Interviewer: The target is a DUF4412 domain-containing protein from Alistipes indistinctus, possibly just one domain of it. The binder is a 67-residue minibinder.
Target sequence: MALIGYQRKSERKNGGIRTVGLTEASNIASIEYSKDDRAFFEITLVNGQKFTKYEFREDEAEYKETISLSNHSPIVTHELTFMLDKMGYEASASVESMLNTTLGGLVALVRTTNDEIFLVGYSLPFEKERPLRIASVTATTGKQLRDETTETITLRSIDTNMALPFVGDIDALF
Starting binder sequence: SNEYIFEFPVNKGYSEAQKEFFELFLEATEEIKKEMKEEDEDFDEDKDVEAIMEKTPKKVIFTITVN

Predicted starting complex, target first:
């Protein structure tokens, strides 16, 4: 067993999440995959629909995959967690719009601080049938909503595959 | 029950690290199953082993639990 891991030749900064784009799964007309690049390269949206952009400072968003092997085949749980700004009103409107859309589920484009982009809530075997849904919404204060409110949202999907990269033009999708 | 916990920093890009650590996770899980089966022929790897890999852009953790 070779669990003493590989050593890095050079230092790199740890990745975080810089940008999340969200859209309803029903807004996806098609997503094209390149077998050679092992990446998605084009997303076509219905009727001029767009992804909604959310930008984050360091530590305001996190992405986690949990792969479980206890059932003969992998089960992959995708969790995207982010905090919305304490100024309240804009964050509350954004959360409410997500709650209103969760019945059909969401697809996310996640851009790391290293400028890697990957697609969550869409996979090759299931396409848009296993989208992200709101798993929790937590506010930091229940009684004083003026200045100190931070809403933390966790979106979750369950699939058999880890997220794949997107190599197209994410900025064109906003 | 025993827990085998392995934690690694991610110093590569997220997508590049994904394949490397998943292959290592599979190898570690199979090695632990092999050792347990050698110790107990009634060992049922489907019921007695839970293997979980957590991956973020910053780190990877394997948790392999043997009941």
């Amino acid at each position: 067993m070779a669990l003493i891991g590989y050593q890095r030749k050079s230092e790199r900064k740890n990745g975080g999440i810089r940008t999340v784009g969200l859209t309803e799964a029903s807004n996806i007309a098609s997503i094209e995959y390149s077998k050679d690049d092992r990446a998605f390269f084009e997303i076509t949206l219905v009727n001029g629909q767009k992804f909604t952009k959310y930008e984050f400072r360091e530590d305001e968003a996190e992405y986690k995959e949990t792969i479980s092997l206890s059932n003969h085949s992998p089960i992959v749980t995708h969790e995207l967690t982010f905090m919305l700004d304490k100024m309240g009103y804009e964050a509350s409107a954004s959360v409410e719009s997500m709650l209103n859309t969760t019945l059909g589920g969401l697809v996310a484009l996640v851009r790391t601080t290293n400028d890697e982009i990957f697609l969550v809530g869409y996979s090759l075997p299931f396409e848009k049938e296993r989208p992200l849904r709101i798993a929790s919404v937590t506010a930091t204060t229940g009684k004083q909503l003026r200045d100190e409110t931070t809403e933390t949202i966790t979106l979750r999907s369950i699939d058999t595959n880890m997220a794949l990269p997107f190599v197209g033009d994410i900025d064109a999708l906003f | 029950s025993n827990e085998y916990i392995f934690e690694f920093p991610v110093n590569k890009g997220y997508s590049e690290a994904q394949k490397e650590f998943f292959e290592l996770f599979l190898e570690a899980t199979e090695e632990i199953k092999k050792e347990m089966k050698e110790e107990d022929e009634d060992f049922d790897e489907d019921k007695d082993v839970e293997a979980i890999m957590e991956k973020t852009p910053k780190k990877v953790i394997f948790t392999i639990t043997v009941n």
What does the site look like?

Designer: It centres on a target strand running from Tyr63 to Ser68, with a second stretch, Glu116 to Phe118, and loops around Gly15, Leu69 and Met162. So it mixes greasy patches with charged residues such as Lys64 and Glu65. In the starting model, a binder strand (residues 51 to 55) pairs with the target strand through backbone hydrogen bonds, while a binder helix lays Tyr14, Gln18, Phe22, Phe25 and Leu26 across the surface. All of this is computed, not measured: both the structures and the effect of each change come from a structure prediction model's confidence in the interface.

Interviewer: What happens to affinity for the target when Phe25Arg is introduced into the binder?

Designer: Phe25 sits on the binder's helix and packs against the target's Leu69. Predicted affinity falls a long way, so the template is unchanged. The model finds no reliable pose for Arg25, which leaves no new contacts to read. A likely reason is that a charged side chain is a poor partner for a leucine.

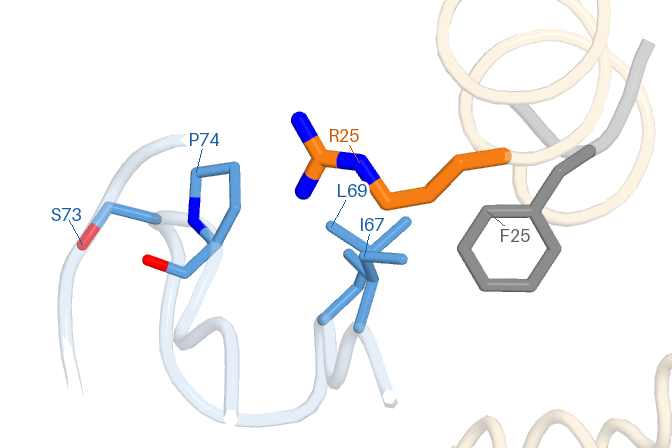
Phe25Arg laid onto the earlier design's pose, with the old side chain gray, the new one orange and target residues Ile67, Leu69, Ser73 and Pro74 blue. These views use one predicted model apiece and draw its polar contacts as dashes; the discussion ignores those that don't recur across predictions.

Interviewer: What does Lys55Arg do to the strength of the complex?

Designer: Lys55 is on the binder's pairing strand. Its backbone bonds to the target's Glu65, and its side chain forms a salt bridge with the same residue. The substitution is predicted to strengthen the complex, and it becomes the template. Arg55 keeps both interactions and also packs on the target's Met162, though the binder's Glu54 loses its salt bridge with Lys64. The larger side chain probably helps by covering more surface while keeping its charge.

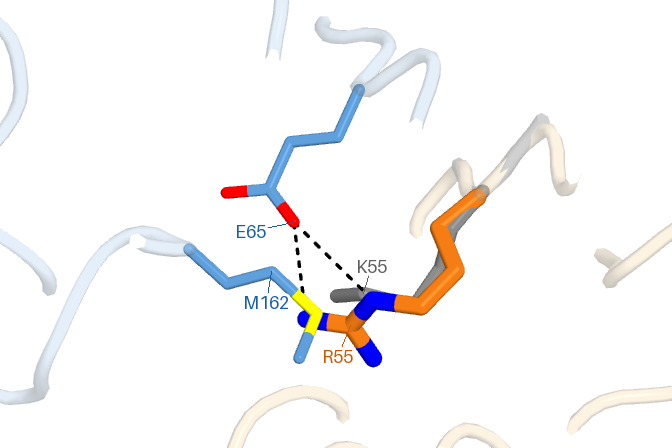
Lys55Arg beside target residues Glu65 and Met162.

Interviewer: Does Gln18Glu/Phe22His impair binding of this binder to the target?

Designer: Both residues are on the helix. Gln18 packs on the target's Met162 and its side chain hydrogen-bonds to the backbone of Ala163; Phe22 packs on Leu69 and Met162. Yes, predicted binding is severely impaired, and the template stays. No trustworthy pose emerges. The pair may suffer from putting more polar or charged groups against a greasy patch, but the two effects can't be separated.

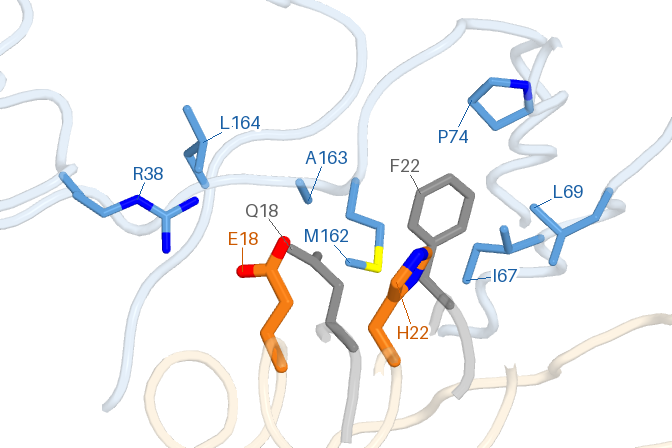
Gln18Glu/Phe22His near target residues Arg38, Ile67, Leu69, Pro74, Met162, Ala163 and Leu164.

Interviewer: In what direction, if any, would Lys19Glu/Pro57Ile move binding to the target?

Designer: Lys19, on the helix, lies near the target's Arg38, a like charge. Pro57, in the loop after the pairing strand, packs on Gly15. The prediction is sharply downward, so this variant is dropped. Swapping Lys19 for a negative charge might have been expected to suit Arg38, but the model gives no dependable pose, and the earlier contacts don't explain the loss.

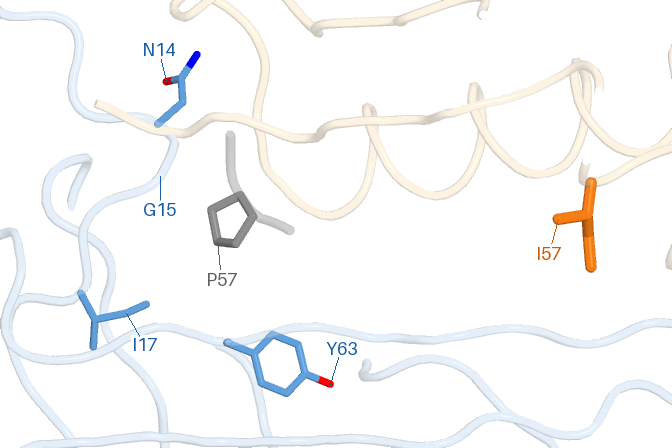
Pro57Ile laid onto the earlier design's pose, near target residues Asn14, Gly15, Ile17 and Tyr63.

Interviewer: Claim: the Val10Leu/Ala51Ser variant is a better binder than the template. Agree or disagree?

Designer: Val10 is in a binder loop, where its backbone bonds to the target's Asn14. Ala51 opens the pairing strand, sharing a backbone bond with Leu69. Disagree; the variant is predicted to bind far worse, and the template holds. With no firm pose, neither substitution can be singled out. One possibility is that serine's polarity sits badly beside Leu69.

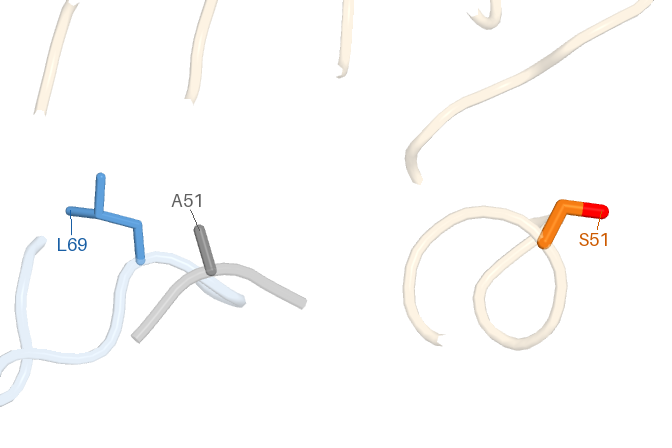
Ala51Ser laid onto the earlier design's pose, near target residue Leu69.

Interviewer: What happens to affinity when Pro57Leu is introduced by itself?

Designer: Pro57 is still packed on the target's Gly15. Predicted affinity drops heavily, and the template keeps its proline. The model can't place this variant with any certainty, and nothing in the contacts explains why.

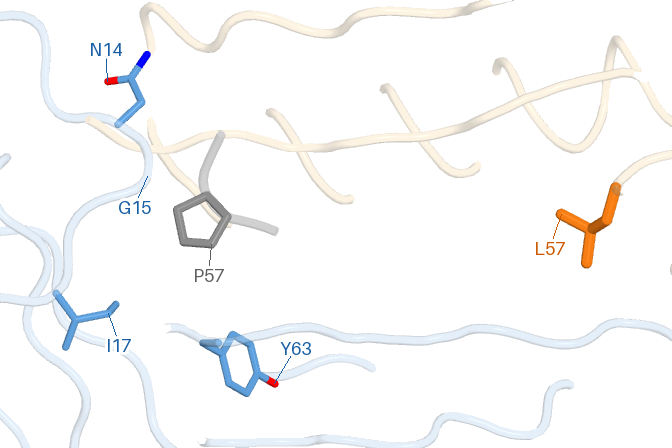
Pro57Leu laid onto the earlier design's pose, near target residues Asn14, Gly15, Ile17 and Tyr63.

Interviewer: What does Val10Tyr/Arg55Asn do to the strength of the complex?

Designer: Val10 offers its backbone bond to the target's Asn14. Arg55 has its backbone bond and salt bridge with Glu65, plus packing on Met162. The pair is predicted to weaken the complex, so the template remains. Tyr10 now packs on Asn14, and Asn55 keeps the backbone bond but has only a hydrogen bond in place of the salt bridge. Asparagine brings neither arginine's charge nor its bulk, which may be the cost, though Val10Tyr could share the blame.

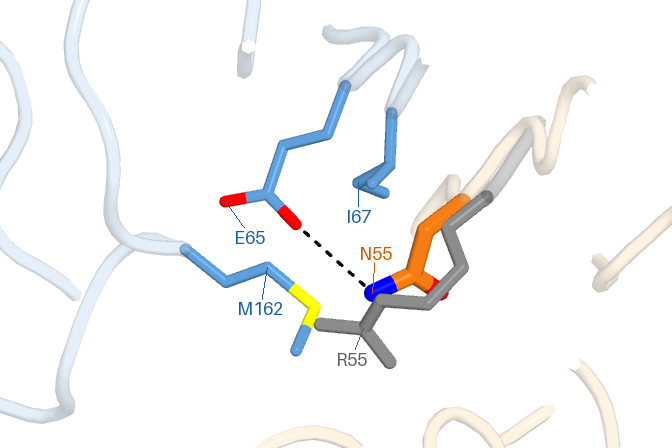
Arg55Asn near target residues Glu65, Ile67 and Met162.

Interviewer: Does Ser15Leu impair binding?

Designer: Ser15, near the start of the helix, packs on the target's Pro165. No, it improves predicted binding by a large margin, and the variant becomes the template. Leu15 packs on Glu116, Phe118 and Pro165, and its backbone bonds to Glu116, as does that of the neighbouring Glu16. Arg55 loses its contact with Met162. The gain plausibly reflects a larger nonpolar side chain meeting a partly nonpolar surface.

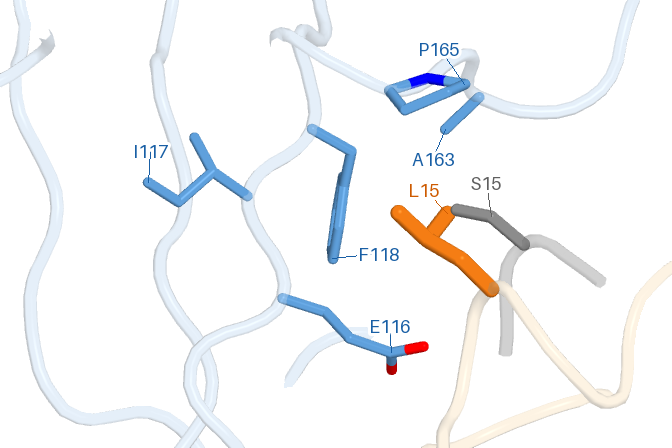
Ser15Leu near target residues Glu116, Ile117, Phe118, Ala163 and Pro165.

Interviewer: In what direction would Ile52Thr/Pro57Leu move binding, now on the Ser15Leu background?

Designer: Ile52, on the pairing strand, makes only marginal contact with the target's Thr66, Ile67 and Ser68, and Pro57 packs on Gly15. Upward, by prediction, and the pair is carried forward. Thr52 packs on Ser68, a polar match. Leu57 reaches Gly15, Gly16, Ile17, Tyr63 and Thr112, and the binder's Glu54 packs on Thr66. The wider nonpolar contact from Leu57 may help, yet the same substitution alone did badly on an earlier template. Whether Ile52Thr or the new background makes the difference is unresolved.

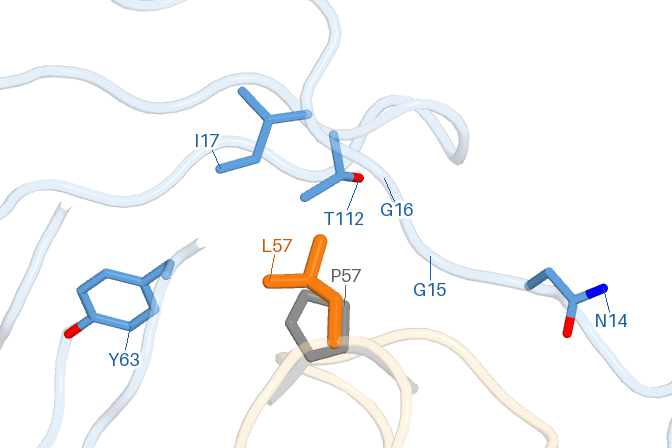
Pro57Leu near target residues Asn14, Gly15, Gly16, Ile17, Tyr63 and Thr112.

Interviewer: Claim: the Lys19Glu/Ile61Lys variant is a better binder than the template. Agree or disagree?

Designer: Neither Lys19 on the helix nor Ile61 on the binder's last strand has a lasting contact with the target. Disagree; it is predicted to bind much worse, and the template stands. No pose is convincing, and since neither residue was touching the target, the interface offers no explanation.

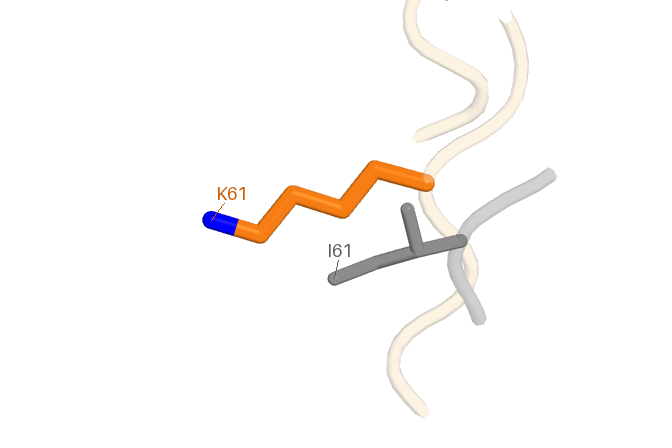
Ile61Lys laid onto the earlier design's pose, with no target residue close enough to be drawn.

Interviewer: What happens to affinity with Asn11Lys?

Designer: Asn11 is in the loop before the helix and packs on the target's Arg12. Predicted affinity holds about steady, so the template isn't replaced. Lys11 has no lasting contact, which suggests the Arg12 contact contributes little. That would fit a lysine facing another positive charge.

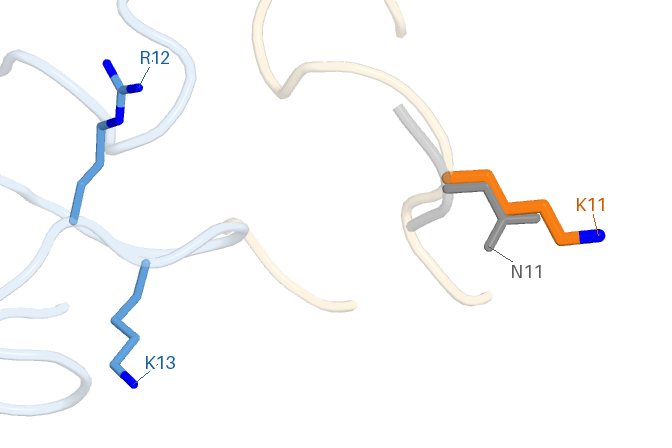
Asn11Lys near target residues Arg12 and Lys13.

Interviewer: What does Asn11Ser/Gly13Ser do to the strength of the complex?

Designer: Asn11 packs on the target's Arg12, while Gly13, in the same loop, only grazes Asn114 and Glu116. The pair is predicted to weaken the complex greatly, and the template is kept. The modelled pose is too uncertain to interpret, and such slight contacts don't account for so large a loss.

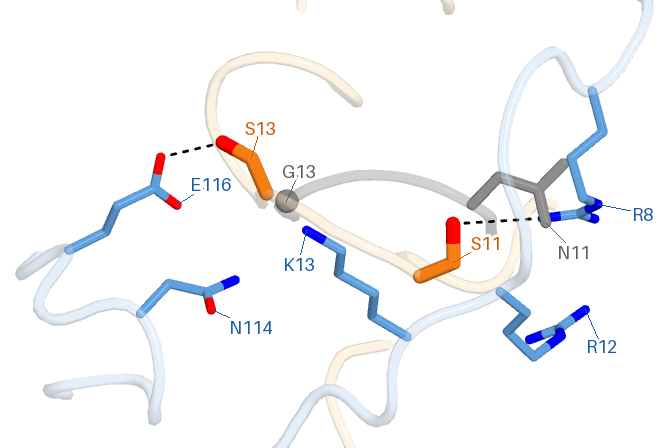
Asn11Ser/Gly13Ser near target residues Arg8, Arg12, Lys13, Asn114 and Glu116.

Interviewer: Does Phe25Ala impair binding?

Designer: Phe25 still packs on the target's Leu69. Yes, predicted binding is badly impaired, so phenylalanine stays in the template. Ala25 scarcely meets Leu69. The binder's Phe22 and Phe62 move onto Leu69 and Arg55 onto Ile67, but Thr29 and Thr52 lose contacts. Alanine is probably too small to fill the space the aromatic ring covered.

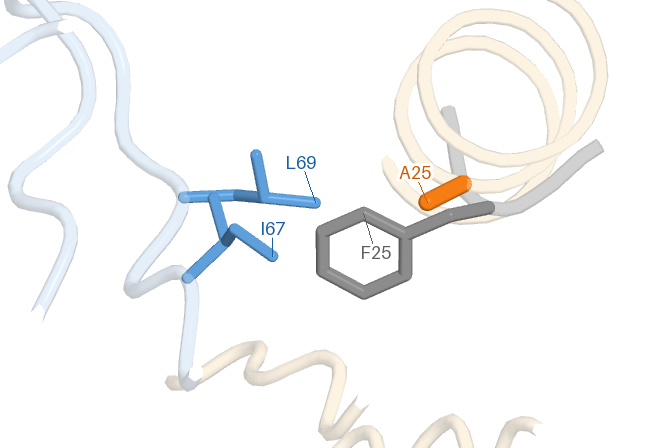
Phe25Ala near target residues Ile67 and Leu69.

Interviewer: In what direction would Glu16Arg/Asp46Ala move binding?

Designer: Glu16, on the helix, makes a backbone bond to the target's Glu116 despite the like charges nearby. Asp46, in a loop, just brushes Asn71. Strongly downward, by prediction, and the template is unchanged. Arginine's charge should suit Glu116 better, so the contacts don't explain the result, and there is no sound pose to consult.

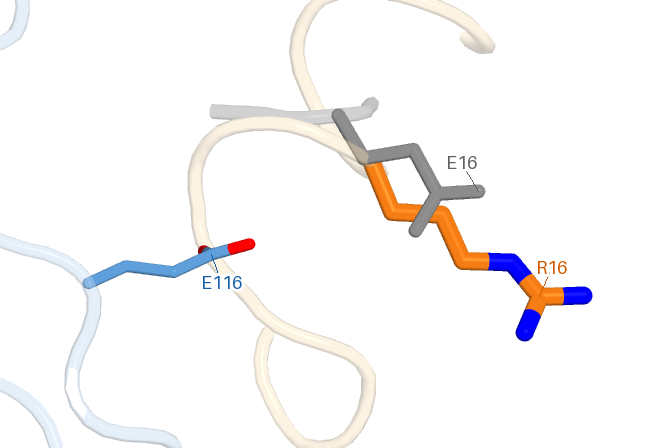
Glu16Arg near target residue Glu116.

Interviewer: Claim: the Asn2Gln/Arg55Ile variant is a better binder than the template. Agree or disagree?

Designer: Asn2, on the first strand, has no lasting target contact. Arg55 holds its backbone bond and salt bridge with Glu65. Agree; it is predicted to bind better, and it becomes the template. Gln2 still touches nothing steadily. Ile55 gives up the salt bridge but keeps the backbone bond and packs on Glu65. The binder's Tyr14 also packs there, and Gln18 hydrogen-bonds to it, while Glu16 loses its backbone bond to Glu116. These new contacts may make up for the lost charge pair, though the two substitutions aren't separated.

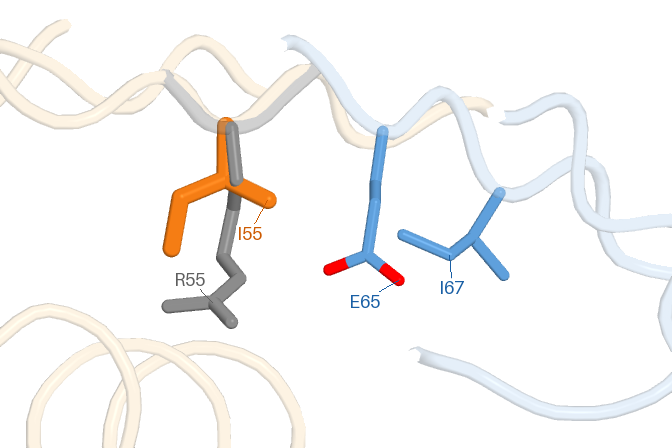
Arg55Ile near target residues Glu65 and Ile67.

Interviewer: What happens to affinity with Gly13Ser alone?

Designer: Gly13 only skims the target's Asn114 and Glu116. Predicted affinity stays about level, so the template isn't changed. Ser13 packs on Glu116 and hydrogen-bonds to it, a sensible polar pairing that brings no visible gain. It also suggests that Gly13Ser alone doesn't explain the earlier failure with Asn11Ser, although the template has changed since.

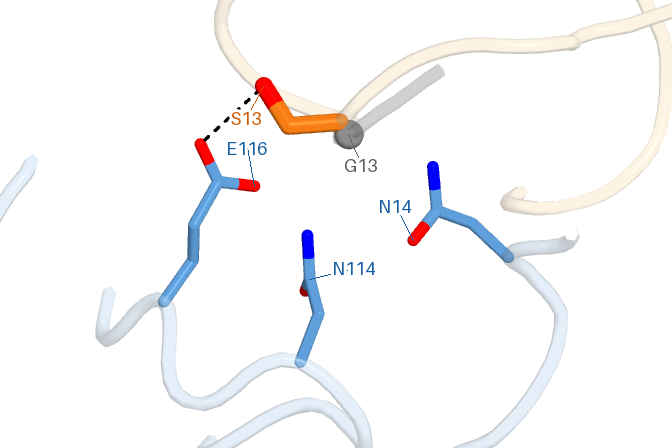
Gly13Ser near target residues Asn14, Asn114 and Glu116.

Interviewer: What does Leu15Gly/Ile55Leu do to the strength of the complex?

Designer: Leu15 packs on the target's Glu116, Phe118 and Pro165 and has a backbone bond to Glu116. Ile55 pairs with Glu65 through its backbone and packs on it. Nothing notable is predicted, and the template stays. Both backbone bonds survive, but the side-chain packing goes, and the binder's Leu57 loses Tyr63. Perhaps the backbone bonds matter more here, or Ile55Leu offsets a loss at 15; the pair can't say.

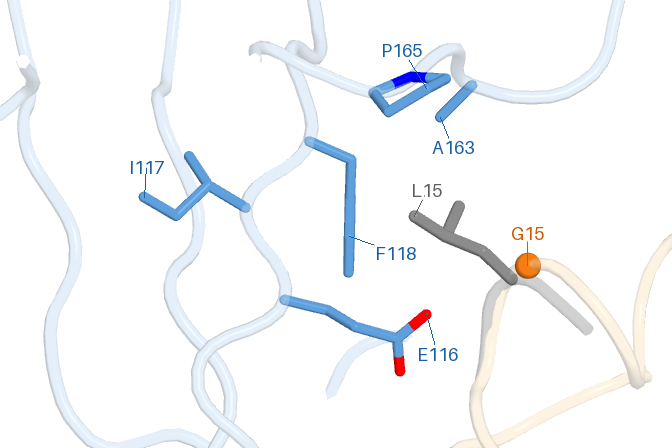
Leu15Gly near target residues Glu116, Ile117, Phe118, Ala163 and Pro165.

Interviewer: Which design comes out on top?

Designer: The Asn2Gln/Arg55Ile variant, which is predicted to be far better than the start. It carries Asn2Gln, Ser15Leu, Ile52Thr, Lys55Ile and Pro57Leu.
Final binder sequence: SQEYIFEFPVNKGYLEAQKEFFELFLEATEEIKKEMKEEDEDFDEDKDVEATMEITLKKVIFTITVN

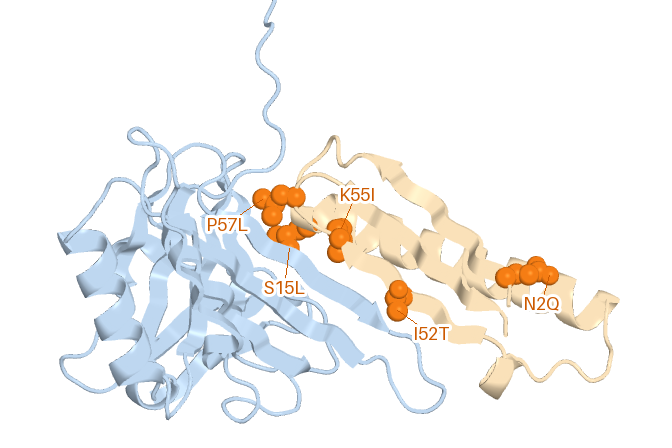
The whole final complex, with the target pale blue, the binder pale orange and the side chains that differ from the start shown as orange spheres.

Interviewer: So what does this target want from a binder?

Designer: The predictions most clearly favor a large aromatic at binder position 25, against the target's Leu69: both a charged and a small replacement fail there on their own. They also favor a strand that pairs with target residues 65 to 69. At position 55 on that strand, arginine beats lysine, and isoleucine does well alongside Asn2Gln. Asparagine looks poor, though it was tried only with Val10Tyr.

At position 15, leucine is a large gain over serine, but glycine paired with Ile55Leu costs nothing visible, so its value may depend on context. Leucine at 57 is favored only with Ile52Thr on the later background. Keeping Gln18 and Phe22 near Met162 looks prudent, since replacing them together fails. Tyr14, which touches Tyr63, Glu65 and Phe118, was never varied, so its importance is only suggested by its contacts.

The loop tolerates Asn11Lys or Gly13Ser singly, but Asn11Ser/Gly13Ser is best avoided. So are Lys19Glu/Pro57Ile, Lys19Glu/Ile61Lys and Glu16Arg/Asp46Ala, even though the contacts don't reveal which member of each pair does the harm.